# Nanobody mutants against a KTSC domain-containing protein

The target is a KTSC domain-containing protein from Alphaproteobacteria.

Target sequence: MPTMSGVVTIAQESRFQLTDEKGVSHLFLLSPHALAEDDDLEPLQREQARVRVTYEPARNILGYRARRIERI

Starting nanobody, numbered sequentially: QVQLQESGGGLVQAGGSLRLSCAASERTFSLYVMGWYRQAPGKEREFVATIFTGGSTFYADSVKGRFTISRDNAKNTVYLQMNSLKPEDTAVYYCAAKLEGGFGGYAYWGQGTQVTVSS

Folding the sequences together gives this model.
Amino acid sequence: MPTMSGVVTIAQESRFQLTDEKGVSHLFLLSPHALAEDDDLEPLQREQARVRVTYEPARNILGYRARRIERI
Amino acid sequence: QVQLQESGGGLVQAGGSLRLSCAASERTFSLYVMGWYRQAPGKEREFVATIFTGGSTFYADSVKGRFTISRDNAKNTVYLQMNSLKPEDTAVYYCAAKLEGGFGGYAYWGQGTQVTVSS
Repeated sequence: MPTMSGVVTIAQESRFQLTDEKGVSHLFLLSPHALAEDDDLEPLQREQARVRVTYEPARNILGYRARRIERI
Repeated sequence: QVQLQESGGGLVQAGGSLRLSCAASERTFSLYVMGWYRQAPGKEREFVATIFTGGSTFYADSVKGRFTISRDNAKNTVYLQMNSLKPEDTAVYYCAAKLEGGFGGYAYWGQGTQVTVSS
């Protein structure tokens, strides 16, 4: 699966915007278990944490589905 | 509308250093993701560095360890410190800005400043 690195710039429930290393913003849906058990999207957005997202095209919607999010 | 003005370009020998500045005409500068791009003659514009509102940075592999992006929100200015310059760094350098929550890519671009690195 492809990866994209950047910063979570908007997060709401299971949706987030990742702004990549080059400043381009992309819409993501968070899959179950994409984050480690102790992690949430809200701290990633608040901290402006650098992350790597493993993703796939989302079916039946515009954007991507995040399968794994790792802090880097 | 955000206006961006680059400065600090010039001619420098290989191994030298330059510091580029980009001043923004925007009161809410602290809400903008800022970046540097460059374009050499006959080539596509390429990414150099990004700095996010919270201070996180990313660099192109070709400049990591040599270039440092920084920002001063009080002065509405973003900087690019370029050390250990190589002839391959010769390009017009562009400053870019986008509102952090904005969709898509960068919305505002400067006119560019020429950097020429001689052997």

All structures here are computed rather than measured, so every effect on binding is a prediction.

## Phe52→Tyr/Ser56→Leu

Q: In the binder's CDR2, Phe52 rests on target strand residues Val7, Thr9 and Thr19, while Ser56 hydrogen-bonds to the target's Gln48 backbone and touches Arg50. Could Phe52→Tyr/Ser56→Leu weaken the interaction?

A: Yes, weakening is predicted, so the starting design remains the baseline. Tyr52 bonds to the backbone of target Thr19 and Asp20 but leaves Thr9, and Leu56 only grazes the target. The new bonds apparently do not repay the lost contacts.

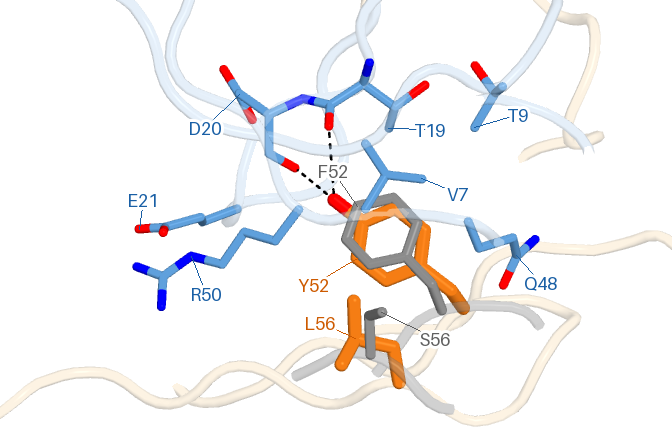
Phe52→Tyr/Ser56→Leu near target Thr19, Asp20 and Gln48, with old side chains gray, new ones orange and target residues blue. The close-ups each come from a single predicted structure, whose polar contacts are dashed; a bond that most other predictions lack is treated as absent in the text.

## Phe52→Trp/Ser56→Asn

Q: Binder Phe52 covers target Val7, Thr9 and Thr19, and Ser56 meets target Gln48 and Arg50. Should the Phe52→Trp/Ser56→Asn mutant bind worse than the baseline?

A: Yes, it is predicted to bind far worse. No reliable binding arrangement emerges. Tryptophan may be too bulky here, though either replacement could be responsible.

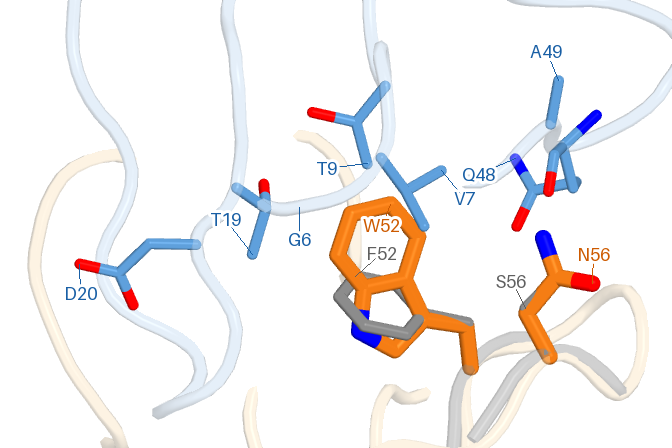
Phe52→Trp/Ser56→Asn overlaid on the baseline pose, near target Val7, Thr19 and Gln48.

## Glu100→Pro

Q: In the binder's CDR3, Glu100 lies against target Thr9 and hydrogen-bonds to target Gln48. How does Glu100→Pro affect recognition?

A: Predicted recognition is essentially the same, and the baseline stands. Proline keeps the Thr9 contact but cannot bond to Gln48, suggesting that this bond is dispensable.

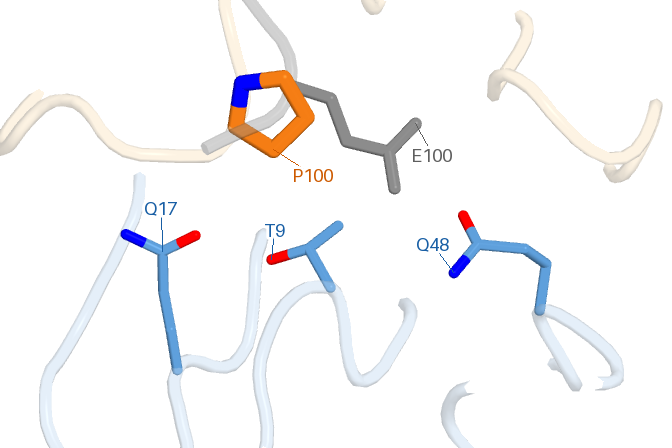
Glu100→Pro beside target Thr9, Gln17 and Gln48.

## Phe58→Asn/Gly105→Asn

Q: CDR2's Phe58 covers target Gly6, Val7, Glu21 and Arg50, while CDR3's Gly105 brushes target Gly23 and Val24. Is Phe58→Asn/Gly105→Asn beneficial, detrimental or neutral?

A: It is predicted to be strongly detrimental. The mutant cannot be placed on the target with confidence. Losing a broad aromatic contact is a plausible cause, but the glycine replacement may also matter.

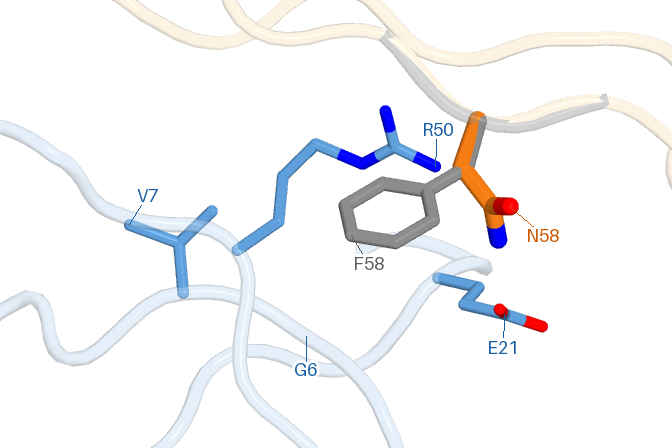
Phe58→Asn overlaid on the baseline pose, among target Gly6, Val7, Glu21 and Arg50.

## Gly54→Leu/Ser56→Leu

Q: In CDR2, the Gly54 backbone bonds to target Gln48, while Ser56 bonds to that residue's backbone and touches target Arg50. Is Gly54→Leu/Ser56→Leu an upgrade or a downgrade?

A: It is a predicted upgrade and becomes the baseline. Leu54 keeps the backbone bond and adds packing against Gln48, while Leu56 gives up serine's bond but still meets Arg50. Binder Tyr106 also gains a bond to the target's Lys22 backbone. The leucines probably help by covering the hydrocarbon stems of Gln48 and Arg50, though their shares cannot be separated.

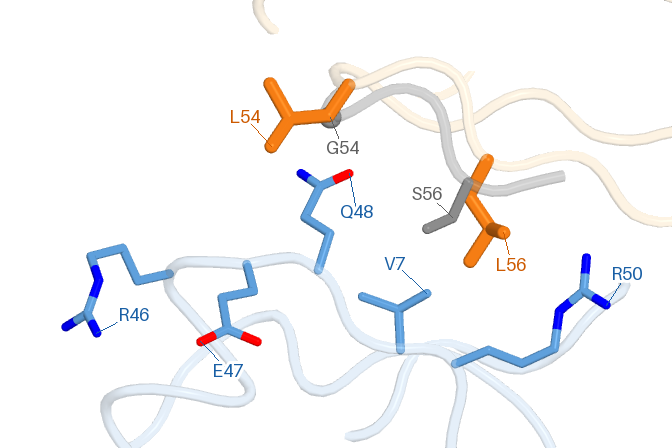
Gly54→Leu/Ser56→Leu beside target Gln48 and Arg50.

## Gly104→Ser/Tyr106→Asp

Q: In CDR3, Gly104 pairs backbone to backbone with target Ser25, while Tyr106 bonds to the target's Lys22 backbone and lies on Lys22 and Gly23. Can Gly104→Ser/Tyr106→Asp out-bind the baseline?

A: No, it is expected to fall far short. Its placement is uncertain, so contacts cannot explain the loss. Disturbed backbone pairing and the missing ring are both candidates.

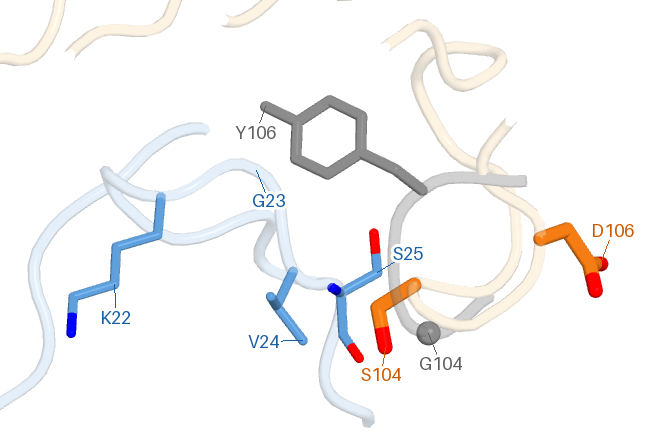
Gly104→Ser/Tyr106→Asp overlaid on the baseline pose, along target Lys22 to Ser25.

## Tyr106→Phe

Q: Binder Tyr106 touches target Lys22 and Gly23 and bonds to the Lys22 backbone. Could Tyr106→Phe weaken the interaction?

A: That is unlikely; predicted binding stays similar, and tyrosine remains in the baseline. Phenylalanine loses the Lys22 contacts but still covers Gly23, so the hydroxyl seems to contribute little overall.

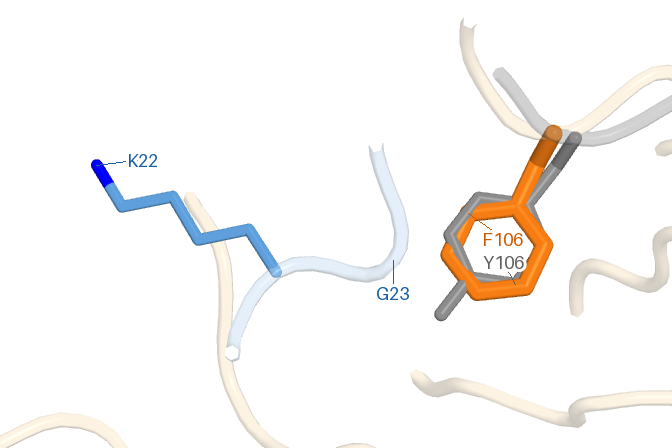
Tyr106→Phe beside target Lys22 and Gly23.

## Thr57→Trp

Q: CDR2's Thr57 has no consistent contact with the target. In deciding what to keep, should we expect Thr57→Trp to bind worse than the baseline?

A: No, predicted binding is about the same, and the replacement is not kept. Trp57 bonds to target Arg50 through its own backbone, so the large ring appears to add little.

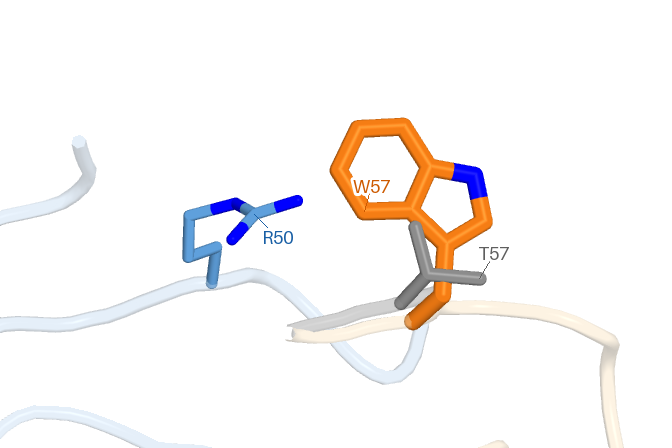
Thr57→Trp beside target Arg50.

## Leu56→Pro

Q: CDR2's Leu56 leans on target Arg50. What does Leu56→Pro do to recognition?

A: Predicted recognition improves, making this the baseline. Pro56 settles against target Gln48, while binder Phe52 regains target Thr9 and binder Lys98 regains a bond to the target's Gly23 backbone. Proline restricts backbone motion and may hold CDR2 in a suitable shape.

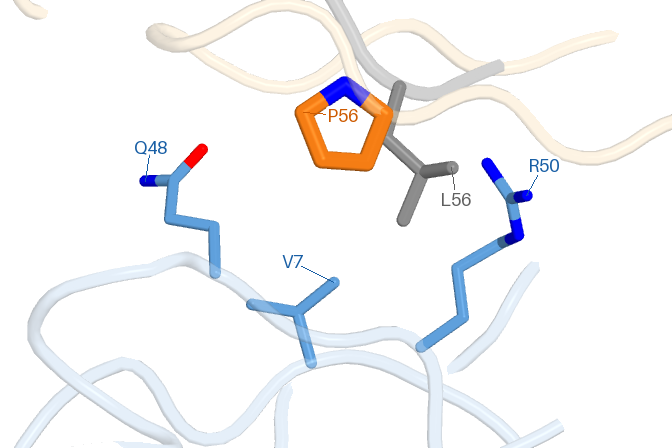
Leu56→Pro near target Val7, Gln48 and Arg50.

## Phe52→Asn/Gly104→His

Q: Binder Phe52 sits on target Val7, Thr9 and Thr19, and binder Gly104 pairs with target Ser25. Which label fits Phe52→Asn/Gly104→His: beneficial, detrimental or neutral?

A: Detrimental, by a large predicted margin. No dependable complex is found. Removing a ring from CDR2 while adding bulk to CDR3 may disrupt both contact regions.

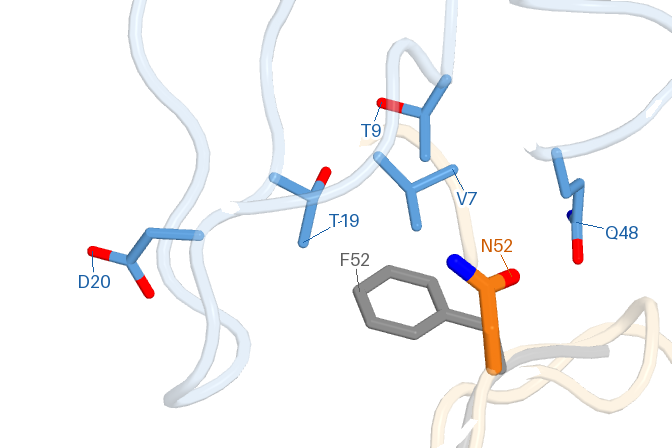
Phe52→Asn overlaid on the baseline pose, near target Val7, Thr9 and Thr19.

## Gly55→Arg/Gly104→Ala

Q: CDR2's Gly55 skims target Gln48, and CDR3's Gly104 bonds to the target's Ser25 backbone. For binding, is Gly55→Arg/Gly104→Ala an upgrade or a downgrade?

A: It is a large predicted downgrade. Arg55 still only skims Gln48, while Ala104 loses steady contact with the target. Even a methyl group may hinder the backbone pairing, although arginine could share the blame.

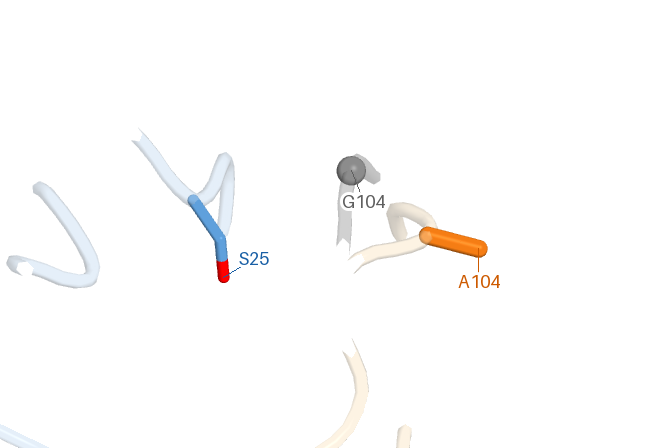
Gly104→Ala beside target Ser25.

## Thr53→His/Gly104→Ser

Q: CDR2's Thr53 hydrogen-bonds to target Gln48, and CDR3's Gly104 to target Ser25. Can the Thr53→His/Gly104→Ser mutant out-bind the baseline?

A: No, its modelled binding falls far short. His53 keeps a bond to Gln48 and adds packing, but Ser104 lets go of Ser25. That points toward position 104 without isolating it.

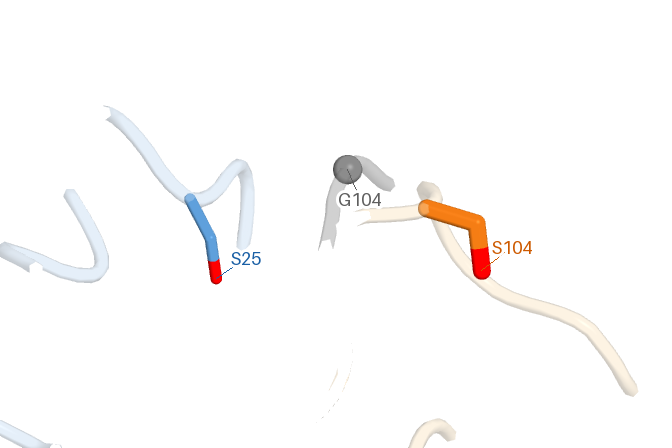
Gly104→Ser beside target Ser25.

## Glu100→Gln

Q: Binder Glu100 touches target Thr9 and bonds to target Gln48. Could Glu100→Gln weaken the interaction?

A: Probably not; computed binding stays similar, and the baseline is unchanged. Glutamine preserves both interactions, suggesting that the negative charge is unnecessary.

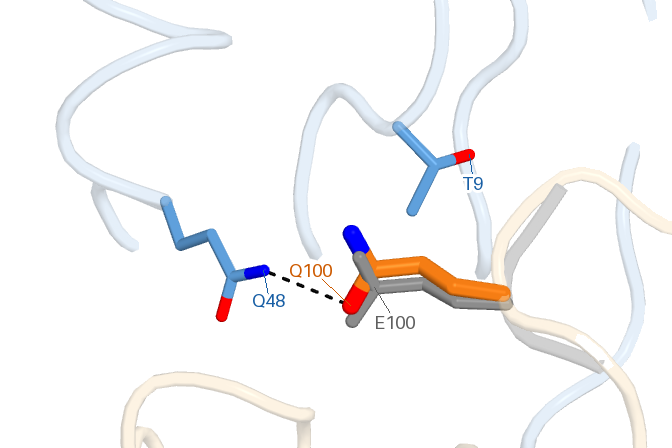
Glu100→Gln beside target Thr9 and Gln48.

## Glu100→Leu/Tyr106→Phe

Q: Binder Glu100 contacts target Thr9 and Gln48, and binder Tyr106 now rests on target Lys22 and Gly23 without a hydrogen bond. Should Glu100→Leu/Tyr106→Phe bind worse than the baseline?

A: No, it is predicted to bind better and becomes the baseline. Leu100 retains only Thr9, and Phe106 only Gly23. New backbone bonds run from binder Thr53 to target Gln48 and from binder Gly101 to target Gln17, though binder Phe103 loses its packing. Leucine may suit Thr9's methyl group better than polar side chains or rigid proline do. Tyr106→Phe alone was neutral on an earlier baseline, but the gain could need both replacements.

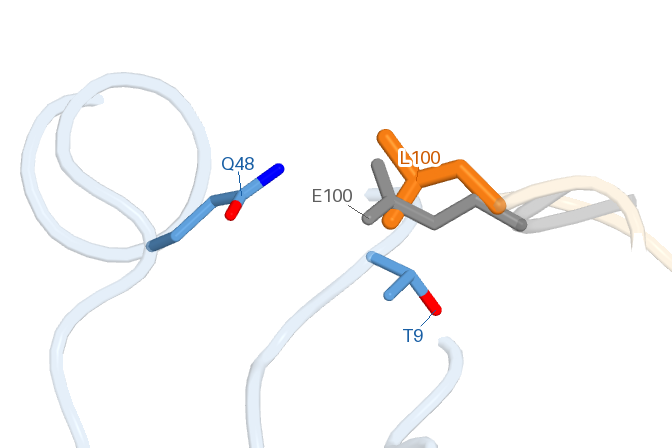
Glu100→Leu beside target Thr9 and Gln48.

## Gly104→Gln

Q: Binder Gly104 pairs with the backbone of Ser25 in a target strand. What is the effect of Gly104→Gln on recognition?

A: Predicted recognition suffers. Gln104 loses the pairing and only grazes target Gly23. This lone replacement supports the inference that the close approach needs glycine's small size or flexibility.

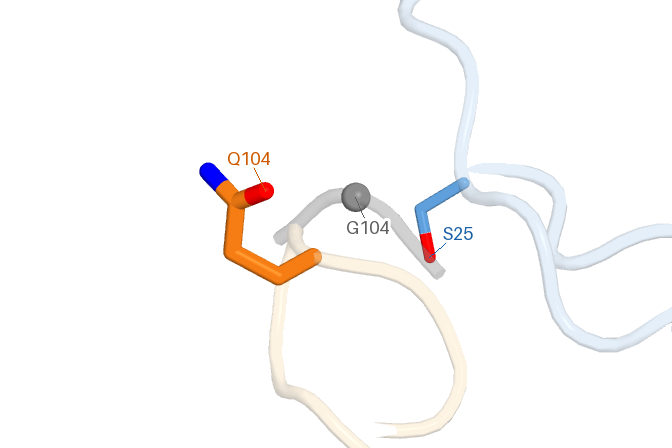
Gly104→Gln beside target Ser25.

## Thr50→Tyr

Q: CDR2's Thr50 bonds to the target's Glu21 backbone and nestles against the Glu21–Lys22 loop. Is Thr50→Tyr beneficial, detrimental or neutral?

A: The prediction is strongly detrimental. Tyr50 spreads over target Thr19 and Glu21 to Gly23, bonding to the Asp20 backbone instead. However, binder Thr53 loses its backbone bond to target Gln48, and binder Pro56 leaves target Gln48 and Arg50. The larger ring probably pries that part of CDR2 away.

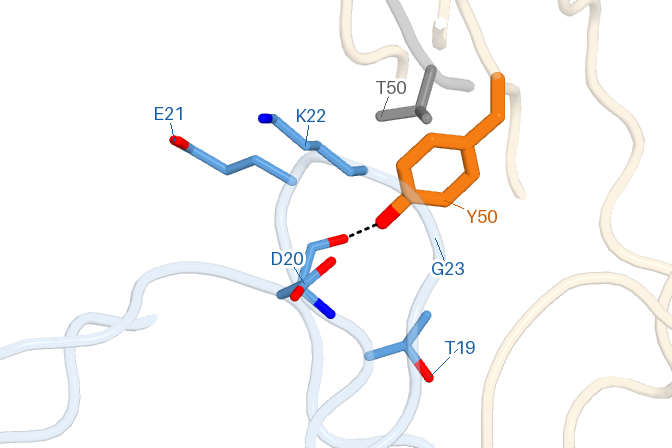
Thr50→Tyr along target Thr19 to Gly23.

## What this target wants from a binder

The best design carries Gly54→Leu/Ser56→Pro/Glu100→Leu/Tyr106→Phe. Its interface is modelled confidently, and it is predicted to bind far better than the start.

Final sequence: QVQLQESGGGLVQAGGSLRLSCAASERTFSLYVMGWYRQAPGKEREFVATIFTLGPTFYADSVKGRFTISRDNAKNTVYLQMNSLKPEDTAVYYCAAKLLGGFGGFAYWGQGTQVTVSS

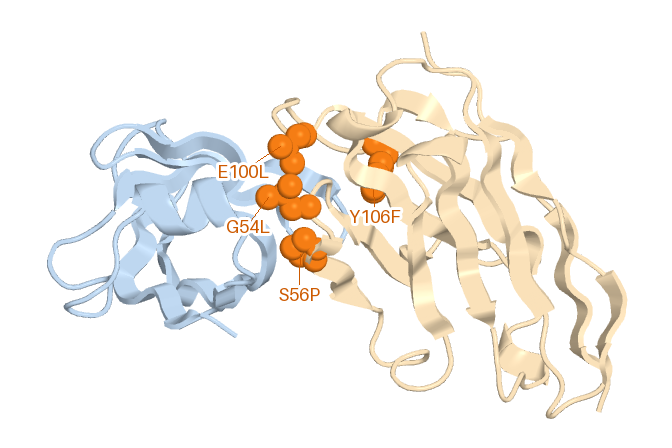
The final complex, with the target pale blue, the binder pale orange and side chains that differ from the start as orange spheres.

The predictions favor nonpolar cover, even over polar target residues: binder Leu54 and Pro56 at the target's Gln48–Arg50 loop, Leu100 on target Thr9, and Phe106 on target Gly23. They also favor keeping binder Phe52 and Phe58 over the strand surface around target Val7, although these were only replaced alongside other residues.

Hydrogen bonds to the target's Glu21–Ser25 stretch complete the modelled grip, coming from binder Tyr37, Thr50, Lys98, Gly102 and Gly104, with framework Phe47 packed alongside. Neither a charge at binder position 100 nor a hydroxyl at 106 appears necessary.

The predictions disfavor a bulky ring at binder position 50 and every tested mutant with a side chain at 104. They favor a compact threonine and a glycine there, with added packing only where it leaves the neighboring contacts seated.